# Tuning a minibinder against RecX

The target is the regulatory protein RecX from Halomonadaceae.

Target sequence: MEKRSSPWRRSSEMAPQTVTTLMEYAVGLLARRDYSVAELHDRLGRRTEDGALIESVIDSLQQQGLQSDTRFAEVFVRSRISRRHGPCRILNELMLKGIEGAAARAALQAADADWYALACEALAARFSAPGNDLREKAKRQRFLAGRGFDGDQTRHALSCAWSPEMDN

Starting binder: EDFEDEDEDETEEEKKRRKALHDLTADMLTLLKQLVEKRRKAAAERAKSKGGESEEEVEEAALATVIAVAKRFMPFRDRMAAILAQ

Structure prediction before any mutation:
């Protein structure tokens, strides 16, 4: 038995690419959503081993305004806020997508989100009532930590997520 | 086509929007391939008419078409995504 057909060998899966065919593929990806340059580089690398060709396509896409890490990060942050994710989780996800840490923090700041209010919304959407004892409160804390909220945001949400009005 | 971008935290509403945009982009990609082929043929006819046979001219026409279509489509994609998010 042989599994020597690596993804990097020339096979039917690694058909030769031209600038045009690789560009068509990249445009197809970008037509569905924005990609970070790191994501796009990875996807193009699945189609060809020609690194110079990949860089040529990426450079052209950036020159034409069709790919931008800044635009990717802005859209990504907004999407994750709509899912009520916290800033710590969103920051980590951006960095995993290849967004440099300072740029990722800038994108979070530019979104101008009220993370304290968002933590309240996330908590109230998951739990119908405040916890009555330490075990129930710990469960709510772990939920918010998993969503990426920090300690101050979590303490705020536990104290006023079910209040008639938000305290700030 | 490919659902690699599916997120486990994606809501059902977000999933419906993603699939709708996917369907719209599939039509665009089909038309793009047809237009690129037409432009290749037109460039090849011009090269033949001039006594030329430059494969480079044909490929330049094809690439320019891909880029031109992409630049017109991206604002449409962004507008559709915004509408679907309302």
């Amino acid at each position: 038995m042989e599994k020597r057909s690596s993804p990097w060998r020339r096979s039917s899966e690694m058909a030769p690419q031209t600038v045009t065919t690789l560009m068509e593929y990249a445009v197809g990806l970008l037509a569905r959503r924005d990609y970070s340059v790191a994501e796009l580089h990875d996807r193009l690398g699945r189609r060809t081993e020609d690194g110079a060709l990949i860089e040529s396509v990426i450079d052209s896409l950036q020159q034409q305004g069709l790919q931008s890490d800044t635009r990717f990060a802005e859209v990504f942050v907004r999407s994750r806020i709509s899912r009520r994710h916290g800033p710590c989780r969103i920051l980590n996800e951006l960095m995993l997508k290849g967004i440099e840490g300072a740029a990722a923090r800038a994108a979070l700041q530019a979104a101008d989100a009220d993370w304290y209010a968002l933590a309240c919304e996330a908590l109230a959407a998951r739990f119908s009532a405040p916890g009555n004892d330490l075990r129930e409160k710990a469960k709510r804390q772990r939920f918010l930590a998993g969503r990426g909220f920090d300690g101050d945001q979590t303490r705020h949400a536990l104290s006023c997520a079910w209040s008639p009005e938000m305290d700030n | 086509e490919d659902f690699e971008d599916e997120d486990e935290d994606e809501t059902e509403e977000e999933k419906k929007r993603r699939k709708a945009l996917h369907d719209l982009t599939a039509d665009m990609l089909t038309l793009l391939k047809q237009l690129v082929e037409k432009r290749r043929k037109a460039a090849a006819e011009r090269a033949k008419s001039k006594g030329g046979e430059s494969e480079e001219e044909v490929e330049e026409a094809a690439l320019a078409t891909v880029i031109a279509v992409a630049k017109r489509f991206m604002p449409f994609r962004d507008r559709m995504a915004a509408i679907l998010a309302q």

All structures and binding changes here are computed, not measured, and reflect how a structure prediction model rates each variant's interface.

## Trial 1

With E4A and E59G in the binder, predicted affinity falls. Position 4 has no stable contact either way, while Gly59 reaches target Thr20 only through a backbone hydrogen bond. The binder repositions, and its Asp7 and Asp9 lose salt bridges to target Arg80, Arg83 and Arg89. Glycine may also loosen the binder's second helix.

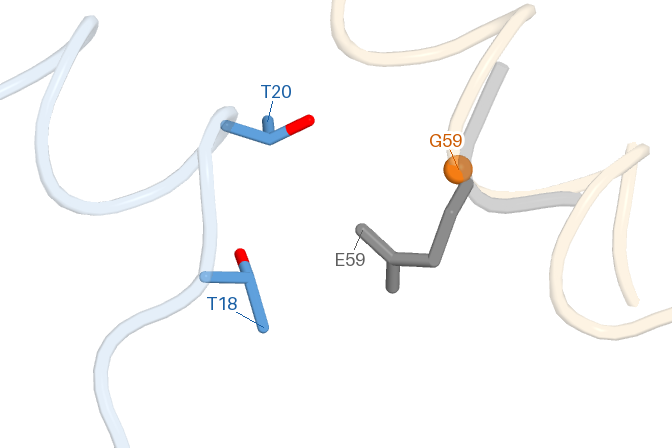
E59G near target Thr18 and Thr20, with the old side chain gray, the new one orange and target residues blue. These views use one predicted model apiece and draw its polar contacts as dashes; the text goes by what most predictions agree on, which may be fewer bonds.

## Trial 2

E14Q with M74T underperforms in silico. Binder Glu14 hydrogen-bonds to target Ser82 and pairs with Arg83, and neutral glutamine does neither. Binder Met74 lies against target Leu30 and Leu66, whereas the shorter threonine only grazes Leu66. Either loss could explain the result.

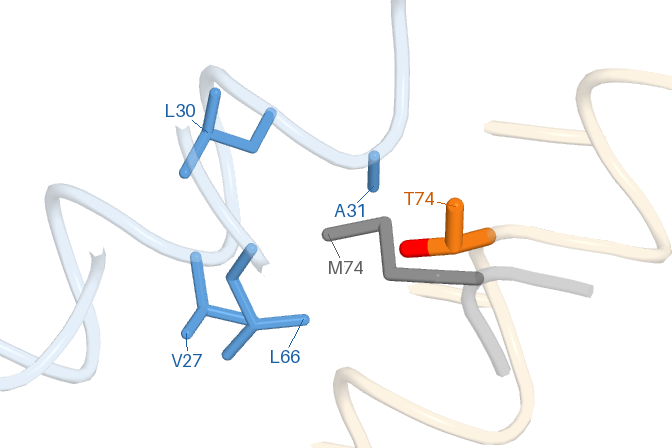
M74T with target Val27, Leu30, Ala31 and Leu66.

## Trial 3

H22K and A62L are predicted to improve binding, and both carry forward in the current lead. Their own contacts don't explain why: Lys22 gives up the histidine's contact with target Arg32, and Leu62, like the alanine, just brushes target Thr20. The benefit may be indirect, since binder Glu14 gains a hydrogen bond to target Ser79 and binder Ile67 now meets target Met23.

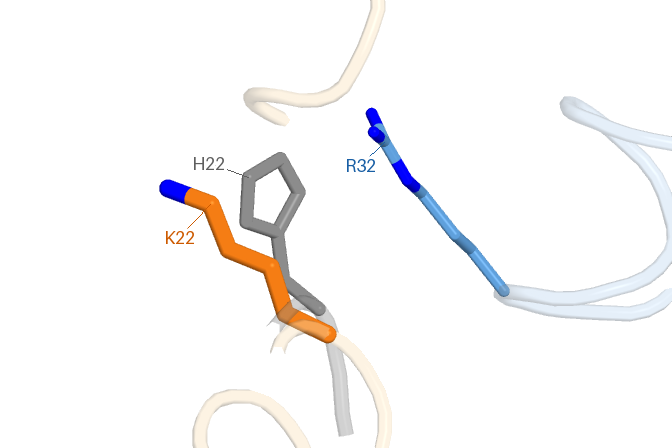
H22K beside target Arg32.

## Trial 4

F3L and F73Y leave predicted affinity about level, so the current lead stays. Leu3, in the binder's N-terminal loop, makes only glancing contact with target Arg32 and Arg43. Tyr73 rests on target Ala31 as phenylalanine does, suggesting that either ring serves.

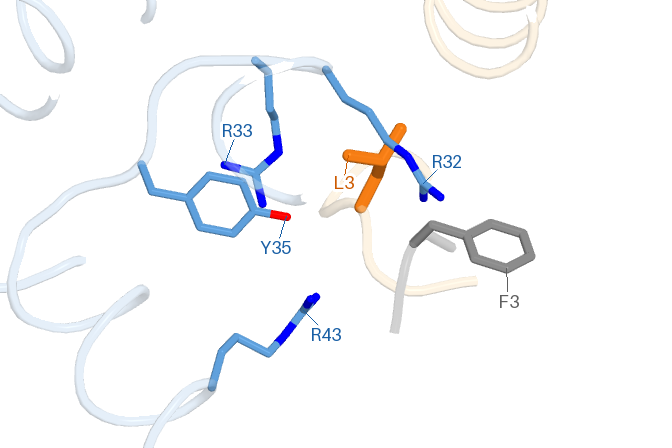
F3L with target Arg32, Arg33, Tyr35 and Arg43, the old binder overlaid on the new pose.

## Trial 5

The combination of E10G, E59Q and F73Y is computed to be unfavorable. Gln59 loses the glutamate's hydrogen bonding to target Thr20. Gly10 keeps a faint contact with target Arg83 but may make the loop floppier, and binder Asp9 parts from target Arg89. Since Tyr73 is tolerated in trial 4, the other changes are likelier causes.

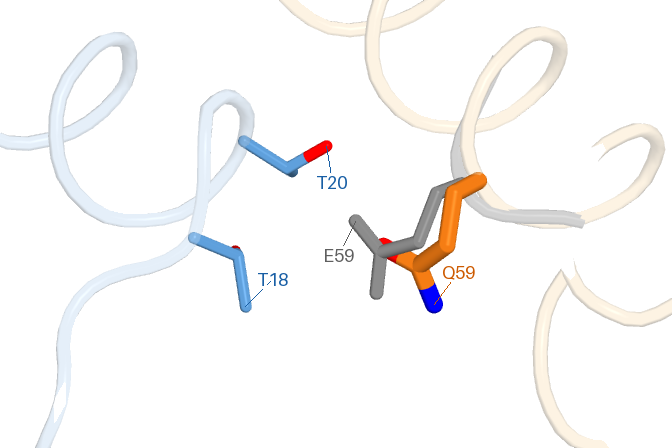
E59Q near target Thr18 and Thr20.

## Trial 6

Predicted affinity is lower with E14Q, T25I and L29F. On the binder's first helix, Ile25 still meets target Ala31 and Arg32, and Phe29 still covers target Gly28. Gln14, however, drops the bonds to target Ser79, Ser82 and Arg83, and the binder's acidic loop loses salt bridges. This echoes trial 2 and suggests the charge at 14 matters.

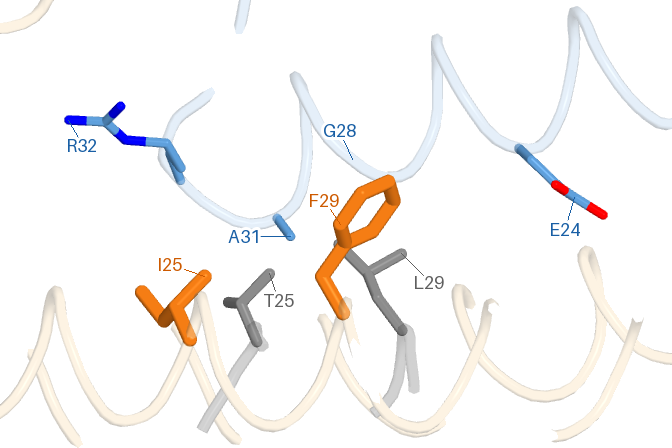
T25I and L29F with target Glu24, Gly28, Ala31 and Arg32.

## Trial 7

V36N with L63M makes no clear difference to predicted binding, and neither is kept. Met63 takes over leucine's hydrophobic contacts with target Val19 and Met23. Asn36 adds a hydrogen bond to target Glu24, perhaps worth little when water can serve as a partner too.

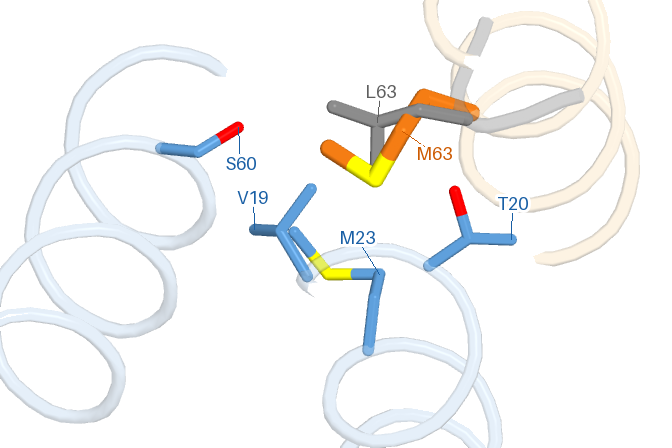
L63M with target Val19, Thr20, Met23 and Ser60.

## Trial 8

Predicted affinity falls sharply with F3E, D7E and A70E, and the model cannot place the binder reliably. In the current lead, Ala70 sits against target Val27 and Leu66, a greasy spot that probably rejects a larger, charged side chain. Lengthening binder Asp7 could also upset its salt bridges to target Arg80 and Arg83.

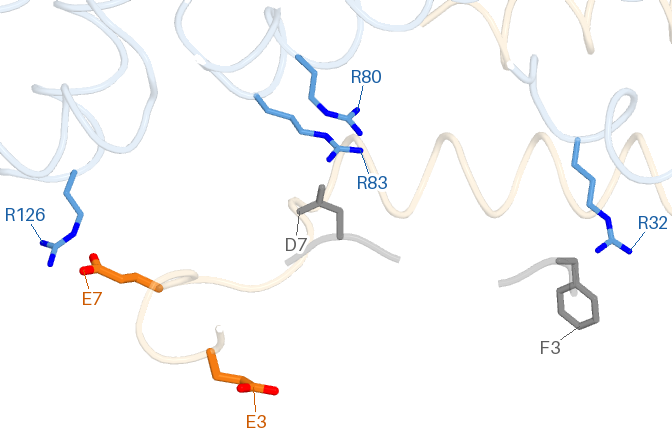
D7E and F3E with target Arg32, Arg80, Arg83 and Arg126, the variant overlaid on the earlier pose.

## Trial 9

F3D plus D5E performs much like the current lead in silico and is not adopted. Glu5 preserves the salt bridge to target Arg33, so either acid seems to work there. Asp3 only skims target Arg43.

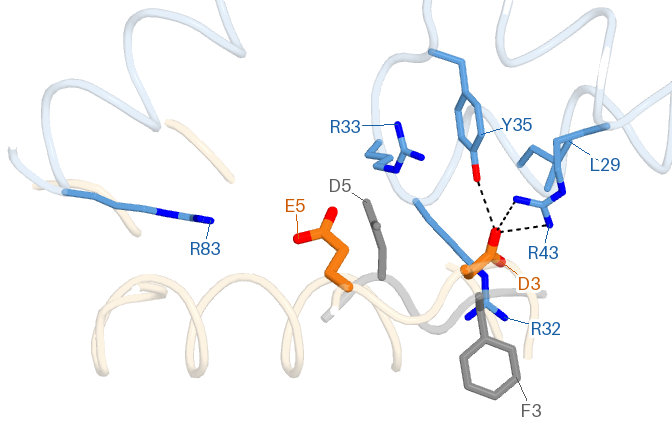
D5E and F3D with target Leu29, Arg32, Arg33, Tyr35, Arg43 and Arg83.

## Trial 10

D5S and D9Y are predicted to impair binding. Ser5 loses the salt bridge to target Arg33, and Tyr9 abandons the aspartate's bonds to target His85 and Arg89. The binder moves, and its Asp7 and Glu14 lose their pairing with target Arg83. This arginine-rich surface appears to need acidic partners.

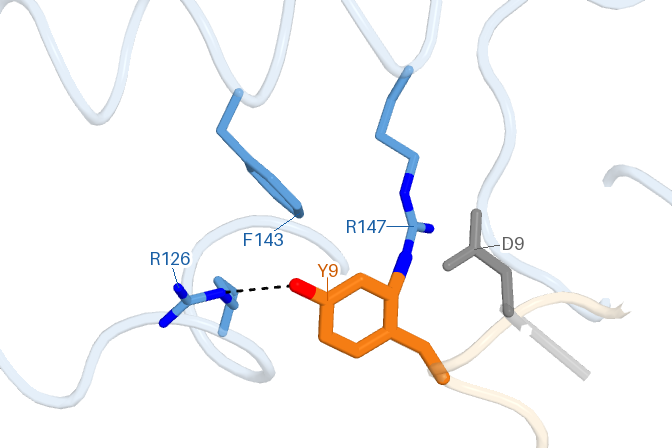
D9Y with target Arg126, Phe143 and Arg147, the old binder overlaid on the new pose.

## Trial 11

The variant with E59R and L63F underperforms in silico. Arg59 trades hydrogen bonding to target Thr20 for contact with Val19. Phe63 keeps target Val19 and Met23 and also reaches Ser60. The extra contact apparently fails to offset the lost bonding, or the ring is too bulky.

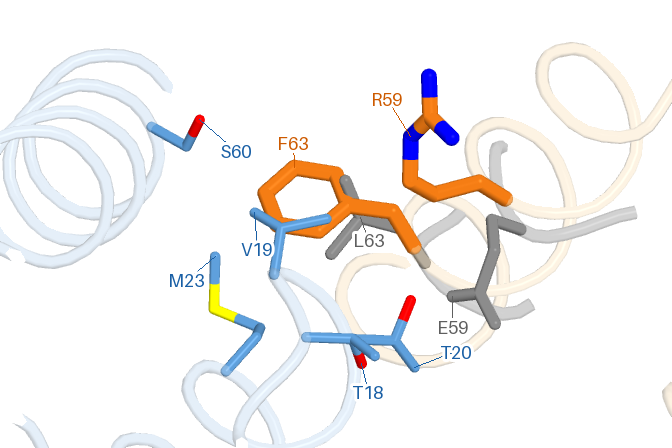
L63F and E59R with target Thr18, Val19, Thr20, Met23 and Ser60.

## Trial 12

Together, E59R, F73V and D78M are computed to be strongly unfavorable. Arg59 retains only a backbone hydrogen bond to target Thr20, and Val73 no longer reaches target Ala31. Met78 touches target Arg71 but cannot form the aspartate's salt bridge. The binder also shifts and loses bonds at its acidic end, so the cost may well be shared.

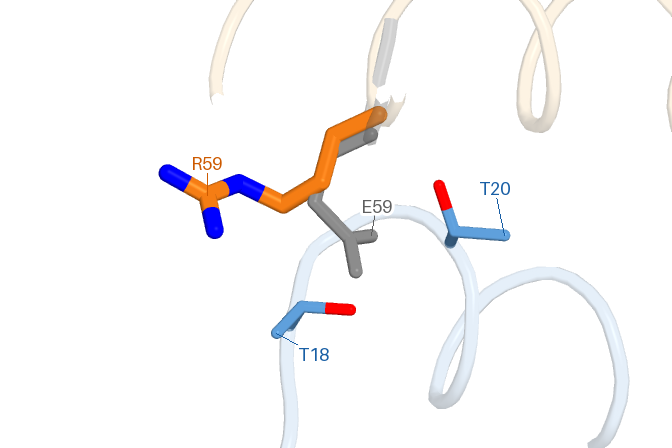
E59R near target Thr18 and Thr20.

## Trial 13

Predicted affinity drops with E10K and T25D. Lys10 loses the glutamate's light contact with target Arg83, plausibly through repulsion. Asp25 still meets target Ala31 and Arg32, but forms no salt bridge to repay burying its charge. As the binder resettles, its Asp5 and Asp9 separate from target Arg33 and Arg89.

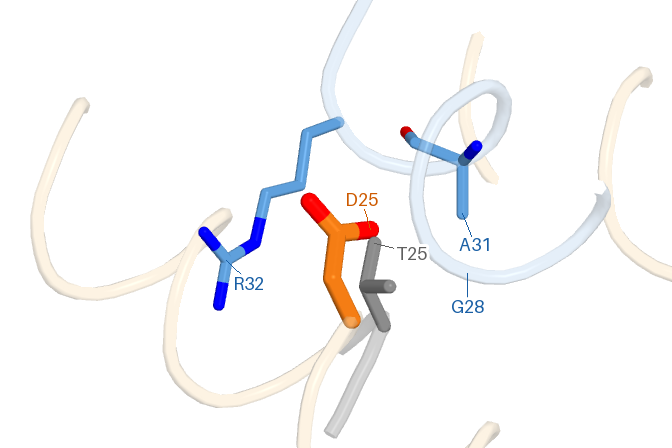
T25D with target Gly28, Ala31 and Arg32.

## Trial 14

With V36F and A70V, predicted affinity is much lower. Phe36 finds no lasting partner. Val70 contacts target Val27 and Ala31 instead of Val27 and Leu66, and the binder is displaced, losing salt bridges to target Arg33 and Arg89. Taken with trial 8, this suggests that position 70 has little spare room.

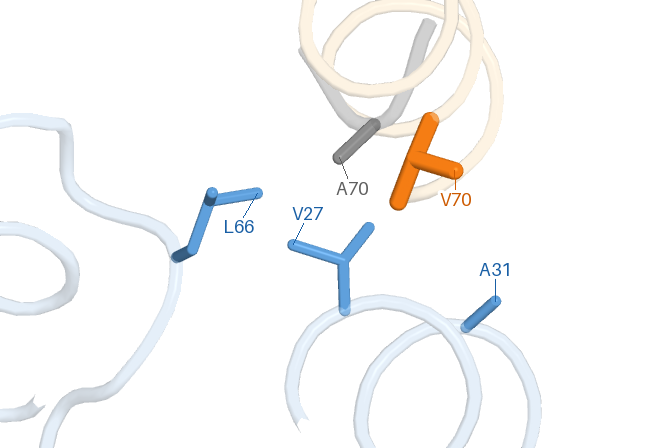
A70V with target Val27, Ala31 and Leu66.

## Trial 15

D5Q, L63H and I67N are predicted to impair binding severely, leaving no trustworthy docked structure. In the current lead, Leu63 covers target Val19 and Met23, Ile67 meets target Met23 and Gln64, and Asp5 pairs with target Arg33. The changes probably weaken both the hydrophobic patch and the charged anchor.

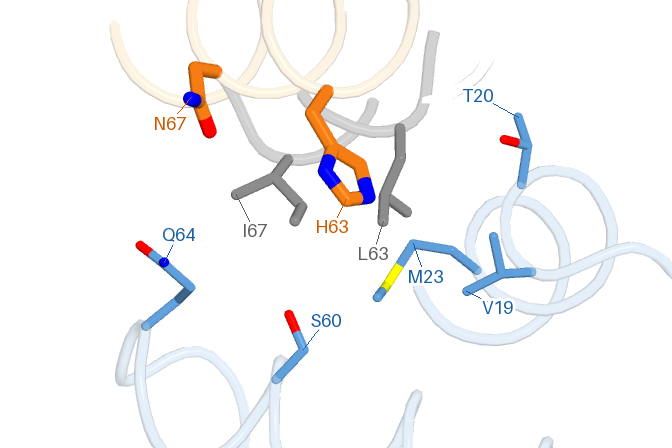
L63H and I67N with target Val19, Thr20, Met23, Ser60 and Gln64, the variant overlaid on the earlier pose.

## Trial 16

Predicted affinity rises with F3D, T25S and A70G, and all are kept. Asp3 forms salt bridges with target Arg32 and Arg33, where phenylalanine has no stable contact. Ser25 maintains contact with target Ala31 and Arg32, while Gly70 only lightly touches target Val27 and Leu66.

F3D makes no such bridges in trial 9, so its setting seems to matter. The smaller residues may let the helices settle differently, or keeping Asp5 may help, but no change can be credited alone.

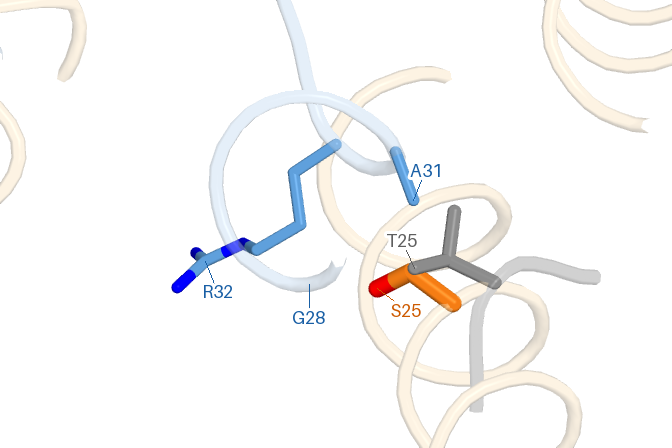
T25S with target Gly28, Ala31 and Arg32.

## The resulting design

The best design overall comes from trial 16. It carries F3D, H22K, T25S, A62L and A70G, and outperforms the starting binder in silico.

Final binder: EDDEDEDEDETEEEKKRRKALKDLSADMLTLLKQLVEKRRKAAAERAKSKGGESEEEVEEALLATVIAVGKRFMPFRDRMAAILAQ

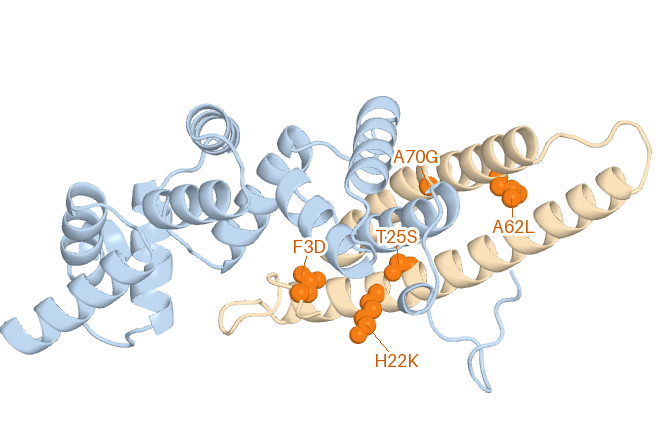
The final complex, with the target pale blue, the binder pale orange and side chains that differ from the start as orange spheres.

## What RecX wants from a binder

The predictions favor an acidic N-terminal region facing the target's arginines. Binder Asp3 pairs with target Arg32 and Arg33, Asp5 with Arg33 and Arg80, Asp7 with Arg83, and Asp9 with Arg147 while also bonding to His85. Binder Glu14 ties together target Ser79, Ser82 and Arg83.

Along the binder's helices, they favor hydrophobic residues at 63, 66 and 67 over target Met23 and its neighbors, an aromatic ring at 73 against target Ala31, and methionine at 74 against target Leu66. Positions 25 and 70 appear to suit small, uncharged residues. Binder Glu59 hydrogen-bonds to target Thr20, and every variant replacing it fares worse. Binder Arg77, never varied, bonds to target Asp34 and the Leu30 backbone.

The predictions argue against removing acids at 5, 9, 10, 14 or 59, making 63 and 67 polar, or enlarging 70. Because every trial combines changes, each of these single-position lessons remains an inference.